Reshaping a nanobody interface with MerD

The nanobody in this tutorial covered a mostly helical face of the transcriptional regulator MerD, from a mine drainage metagenome, along with a loop near its N terminus. That surface mixed small hydrophobic side chains with acidic and basic ones.

Target sequence: MSDPSRYTISQVARTARVISQARAYRVMELVRPCAVTAAGYQFFDDIGVERVCFIAVATRAGLPLVDLAKLLSSLDQGHSEEFQEACLQLHQRLKERRRSLTHFRRLLNRICTNAGMQSGPGITP

Starting nanobody: QVQLVESGGGLVQAEGSLRLSCLVSGDVYEILLMGWYRQAPGKQREFVARIYSDDGTDYADSVRGRFTISKDNSKKTLYLQMGSLQPEDTAVYYCRLHSGTFYWGQGTQVTVSS

Numbering is sequential along each chain, and residues belong to the nanobody unless assigned to the target. At the start, CDR1 reached target Tyr7, Thr15, Cys53 and Arg60, CDR2 lay against target Gln11 and Arg14, and CDR3 covered the helix bearing target Asp46, Val49 and Glu50. Each round altered the best design so far, called the template. All structures and shifts in binding were predicted, and none was measured.

Round 1 introduced L32F and D54W, and the predicted interaction was reinforced. In CDR1, Leu32 had rested on target Arg17 and Cys53, whereas Phe32 spread over target Thr15, Ala16, Cys53 and Val57. In CDR2, Trp54 gave up a salt bridge to target Arg14 but lay against it and target Gln11. Either ring may have helped by burying more surface, and both entered the template.

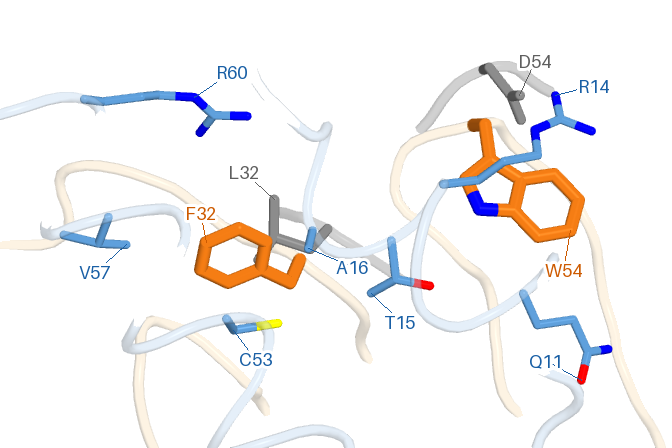
L32F and D54W near target Gln11, Arg14, Thr15 and Cys53, with old side chains gray, new ones orange and target residues blue. The close-ups each come from a single predicted structure, whose polar contacts are dashed; only those that persist from model to model count as bonds in the text.

Given F102Y in round 2, the variant was expected to fall far short of the template. Phe102 in CDR3 had lain against target Asp46 and Glu50, its backbone hydrogen bonding to the latter. With tyrosine, no reliable complex emerged, suggesting that the site could not accommodate an added hydroxyl. Phe102 stayed.

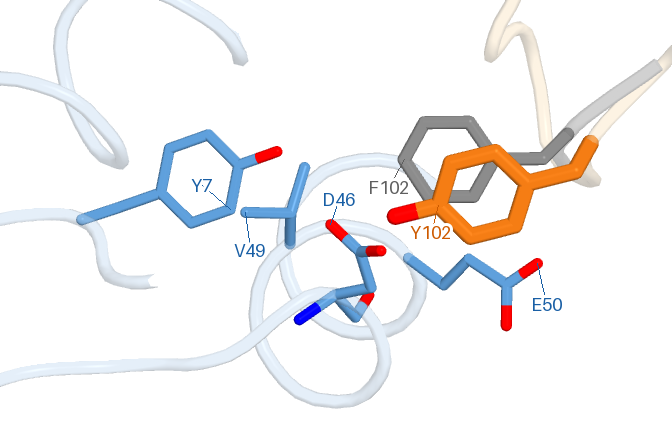
F102Y overlaid on the template, beside target Asp46, Val49 and Glu50.

When round 3 applied F102H, the nanobody was predicted to bind much less strongly. Histidine offered a smaller, more polar ring, and again the complex could not be placed with confidence. The position seemed to favor a nonpolar ring despite its acidic neighbors on the target, and the template stood.

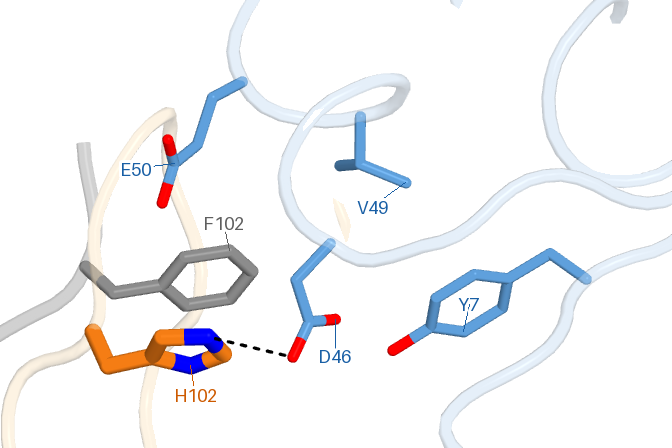
F102H beside target Tyr7, Asp46, Val49 and Glu50.

Following H98F in round 4, computed affinity turned out higher. His98 in CDR3 had touched target Glu50 and Cys53. Phe98 kept both and reached target Val49, which Phe102 now met as well, although Thr101 lost its hydrogen bond to target Glu50. Better hydrophobic packing probably outweighed that loss, and Phe98 joined the template.

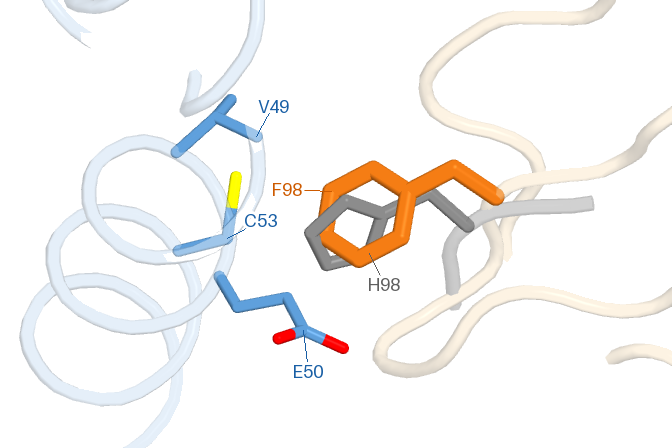
H98F beside target Val49, Glu50 and Cys53.

Round 5 combined L33K, Y52G and R96Y, and the predicted consequence was a large loss of binding. Leu33 had grazed target Tyr7 and Thr15, Tyr52 had hydrogen bonded to target Gln11, and Arg96 had linked target Tyr7 and Asp46 through a hydrogen bond and a salt bridge. The discarded variant gave no dependable structure, and blame could not be divided.

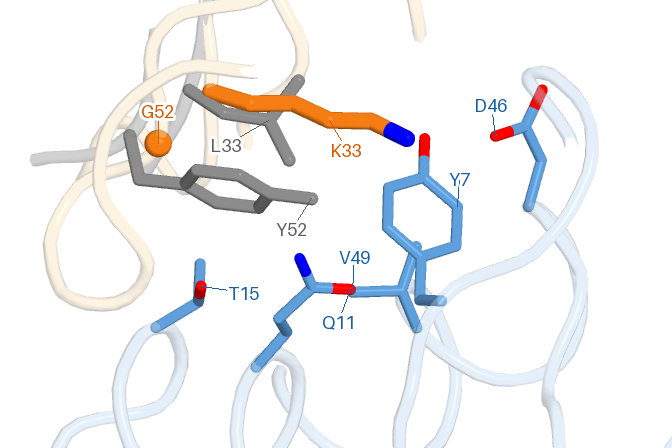
L33K and Y52G overlaid on the template, near target Tyr7, Gln11 and Thr15.

Due to G56V and D58E in round 6, the modelled interaction was badly undermined. In CDR2, Gly56 had made no lasting contact, while Asp58 had hydrogen bonded to target Gln11. With no trustworthy complex to inspect, this round alone could not separate the two changes, and both were dropped.

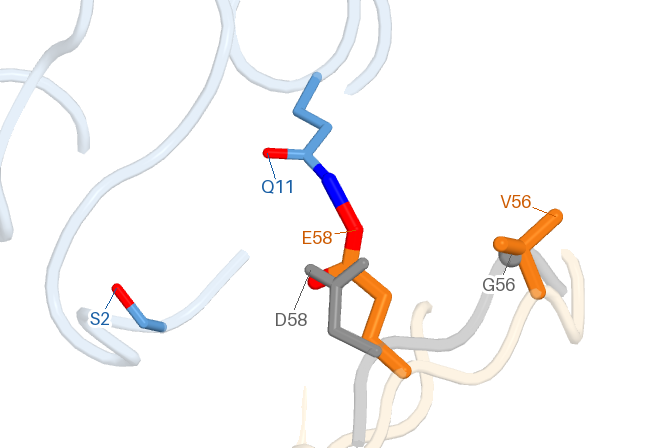
G56V and D58E with target Ser2 and Gln11.

With D58G and T101F, the round 7 variant was expected to trail the template by a wide margin. Gly58 could not keep the hydrogen bond to target Gln11, and Phe101 found no stable partner where threonine had brushed target Glu50. The nanobody shifted, gaining contacts with target Thr15 but separating Tyr52 from target Gln11 and breaking the bond from Arg96 to target Tyr7. Neither change was kept.

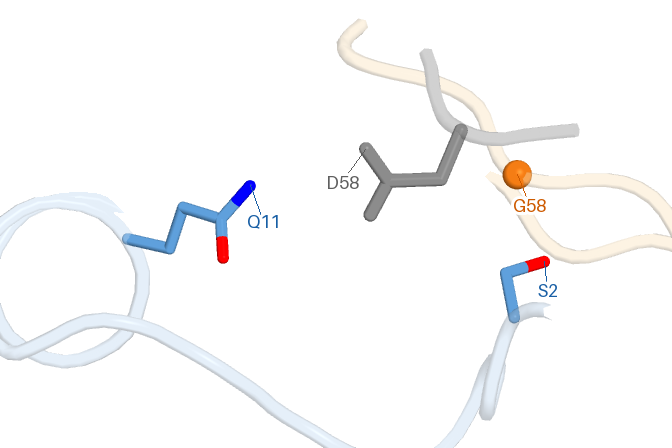
D58G with target Ser2 and Gln11.

Altered by Y52S, W54Y and R96H in round 8, the nanobody was predicted to bind far more weakly. Tyr52 and Trp54 had hydrogen bonded to target Gln11 and Thr15, respectively, and Arg96 had paired with target Asp46. Histidine, shorter and mostly neutral, was unlikely to maintain that salt bridge, but no credible complex formed to show it. The template stood.

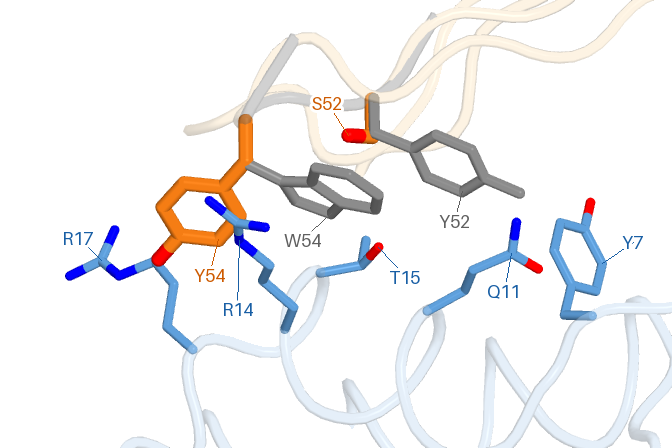
Y52S and W54Y overlaid on the template, near target Gln11, Arg14 and Thr15.

After F32L, R96S and F98Y in round 9, predicted affinity came out much lower. These changes removed the ring lying on target Thr15 and Cys53, deleted the charge facing target Asp46, and added a hydroxyl to the ring on target Val49. Any of them could have explained the uncertain complex, and all were rejected.

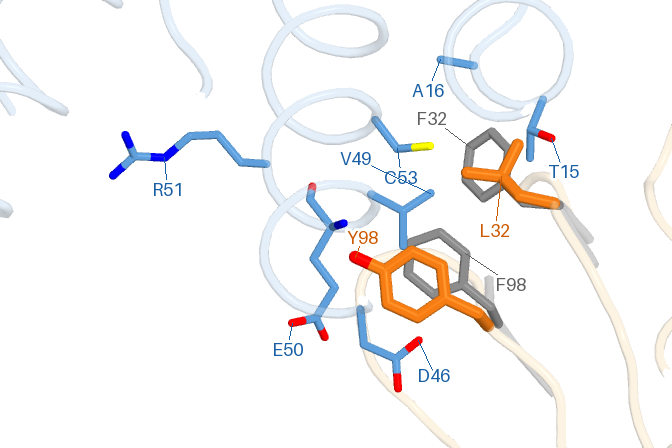
F32L and F98Y overlaid on the template, near target Thr15, Val49 and Cys53.

Round 10 made L33G alone, and the result was a steep loss in predicted binding. Leu33 had only skimmed target Tyr7 and Thr15, yet with glycine the nanobody moved, and Glu30 lost its salt bridges to target Arg17 and Arg60. New contacts from Ile31 and Phe32 did not compensate. Bulk at position 33 apparently helped seat CDR1, and leucine remained.

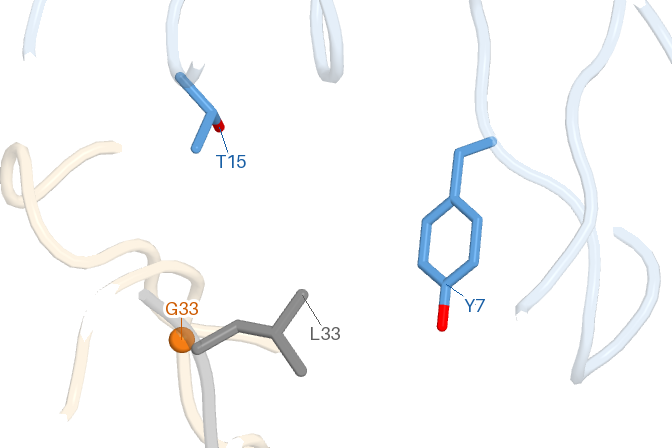
L33G beside target Tyr7 and Thr15.

Owing to F32W, L33I and R96I in round 11, the computed interaction was greatly weakened. The ring against target Thr15 and Cys53 grew, its neighbor branched closer to the backbone, and target Asp46 lost its positive partner. No reliable binding mode emerged, as in every earlier variant lacking Arg96, and the set was discarded.

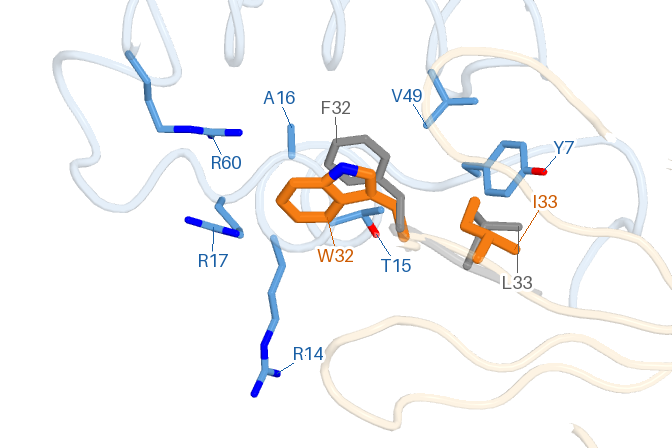
F32W and L33I overlaid on the template, near target Tyr7, Thr15 and Ala16.

Given G56V alone in round 12, the variant was expected to bind far less well than the template. Gly56 had no persistent partner and the valine variant could not be placed reliably, so contacts did not explain the result. CDR2 may have needed a backbone turn that glycine adopts easily. Gly56 stayed, and its replacement could by itself have accounted for round 6.

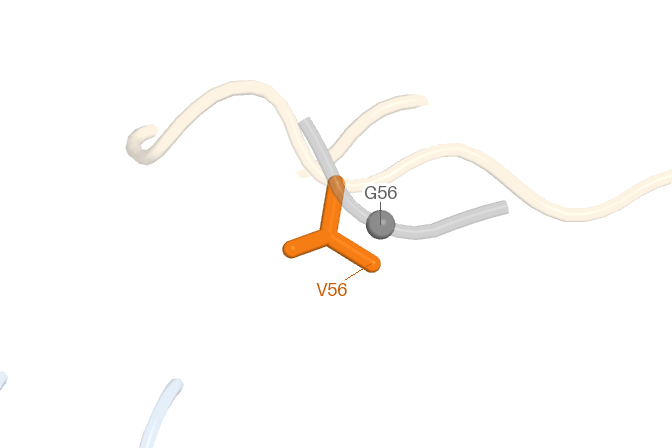
G56V, with no target residue near enough to draw.

With L33W, W54D and D58E in round 13, the nanobody was predicted to bind more strongly. Trp33 turned leucine's glancing contacts into packing against target Tyr7 and a hydrogen bond to target Thr15, a residue previously bonded by Trp54. The restored Asp54 regained its salt bridge to target Arg14 and touched target Val18, while Glu58 leaned on target Gln11 in place of hydrogen bonding.

The nanobody also resettled, bringing Phe32 off target Thr15 and onto target Ile19, and Tyr52 onto target Arg14. Phe47 left target Pro4, and Glu30 left target Arg17. No single change could be credited, and all three entered the template.

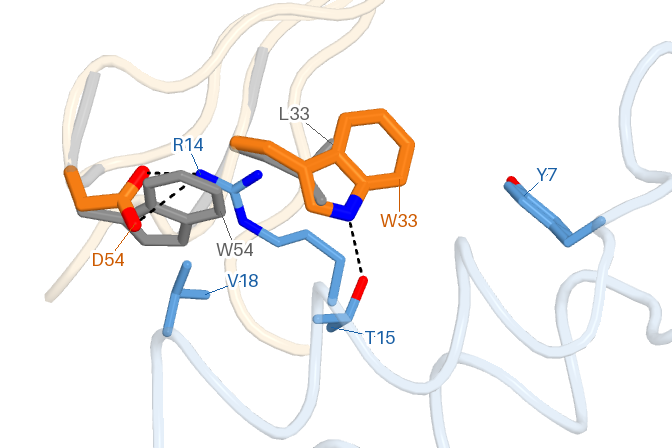
L33W and W54D near target Tyr7, Arg14, Thr15 and Val18, with the earlier nanobody overlaid on the variant's pose.

Following S53Y, D54L and F102M in round 14, modelled affinity proved much lower. Tyr53, like serine, only brushed target Val18. Leu54 lost the salt bridge to target Arg14, which paired with Glu58 instead, and Met102 held target Asp46 and Val49 but not Glu50. Trp33 also lost its hydrogen bond. Removing either the charge or the ring may have been costly, and the template was kept.

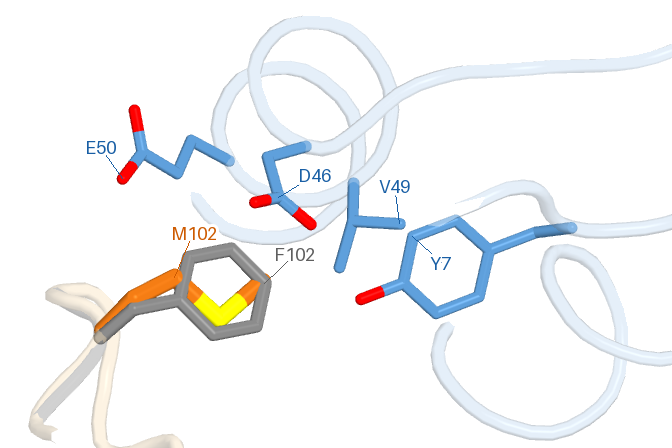
F102M beside target Asp46, Val49 and Glu50.

Round 15 paired S53R with F98L, and the consequence for predicted binding was a loss. Arg53 lay against target Val18 but brought its positive charge near target Arg60. Leu98 retained target Val49 and Cys53 without covering target Glu50, although Thr101 regained a hydrogen bond there. Repulsion, reduced packing or both could have been responsible, and neither change was adopted.

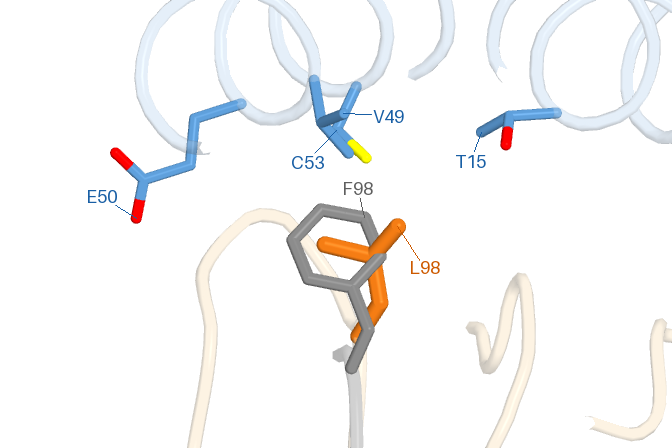
F98L beside target Val49, Glu50 and Cys53.

Through W33Y and Y52L in round 16, the predicted interaction was severely undermined. Trp33 had engaged target Tyr7 and Thr15, and Tyr52 had covered target Arg14 and Val18. The smaller replacements may have left gaps, though the complex was too uncertain to confirm this. Both were dropped.

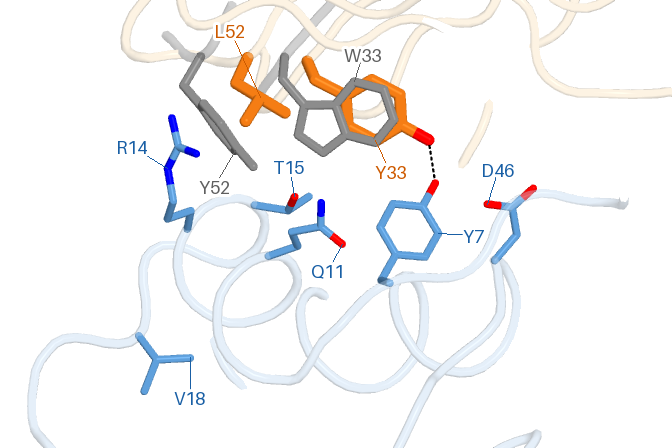
W33Y and Y52L near target Tyr7, Arg14, Thr15 and Val18.

Given S53N in round 17, the variant was expected to roughly equal the template. Ser53 had scarcely reached target Val18, Asn53 made no lasting contact, and Asp54 slipped off that same valine. These peripheral contacts seemed to matter little, and Ser53 was retained.

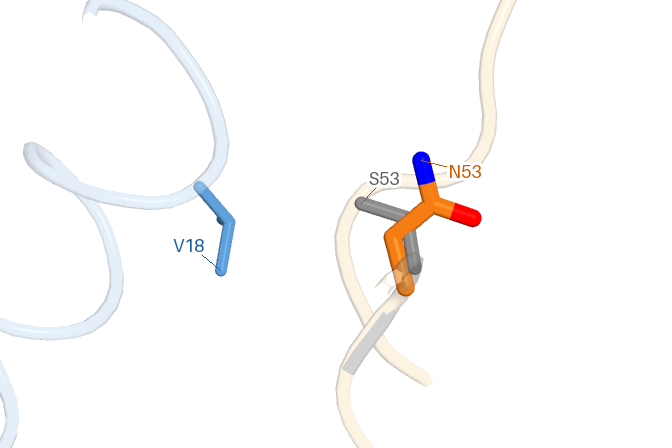
S53N near target Val18.

When round 18 applied D54E, E58S and G100A, the nanobody was predicted to bind much less tightly. Glu54 preserved the salt bridge to target Arg14 but left target Val18, Ser58 no longer reached target Gln11, and Ala100, like glycine, merely grazed target Glu50 and Cys53. Trp33 also came off target Tyr7. Keeping the charge pair apparently could not offset the lost packing, and the template stood.

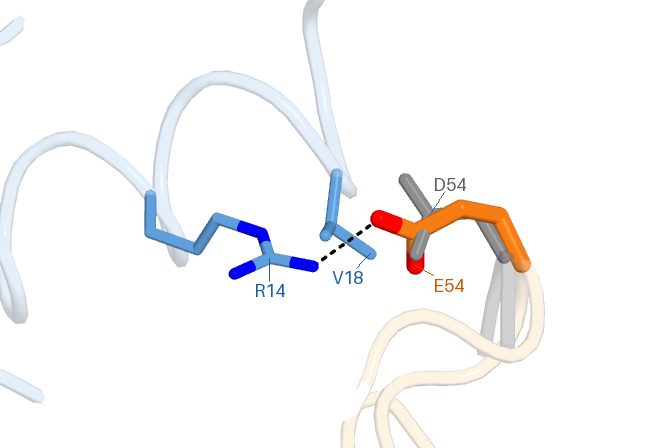
D54E beside target Arg14 and Val18.

After Y52F in round 19, computed affinity was essentially unchanged. Phe52 lay on target Arg14 and Val18 just as tyrosine had, suggesting that the hydroxyl contributed little in this arrangement. The template kept Tyr52.

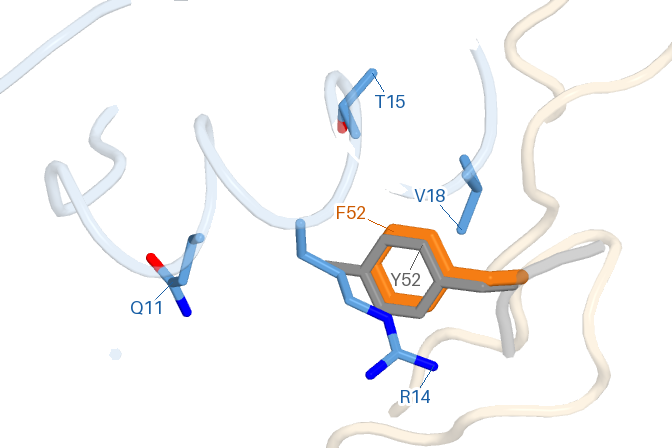
Y52F beside target Arg14 and Val18.

The best design overall came from round 13: QVQLVESGGGLVQAEGSLRLSCLVSGDVYEIFWMGWYRQAPGKQREFVARIYSDDGTEYADSVRGRFTISKDNSKKTLYLQMGSLQPEDTAVYYCRLFSGTFYWGQGTQVTVSS

It carried L32F, L33W, D58E and H98F, with position 54 back at its original aspartate. It was predicted to bind far better than the starting nanobody, although confidence in its modelled interface was only moderate.

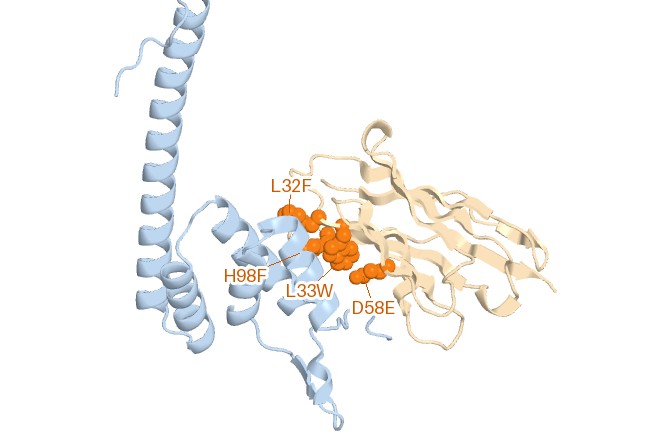
The final complex, with the target pale blue, the nanobody pale orange and side chains that differ from the start as orange spheres.

Taken together, the predictions favored an aromatic center against MerD. Phe98 and Phe102 covered the helix around target Val49 and Glu50, and single changes supported phenylalanine over histidine at both positions and over tyrosine at 102. Phe32 sat on target Ile19, Cys53 and Val57, and Trp33 engaged target Tyr7 and Thr15, though each arrived alongside other changes. At position 52, either tyrosine or phenylalanine suited target Arg14 and Val18.

Around that center, the favored design matched charges, with Glu30 facing target Arg60, Asp54 facing target Arg14 and Arg96 facing target Asp46, while Glu58 reached target Gln11. None of these was tested alone. The predictions argued most directly against a polar ring at 102, glycine at 33 and valine in place of Gly56. More tentatively, they favored keeping Arg96 and leaving a small, neutral side chain at 53.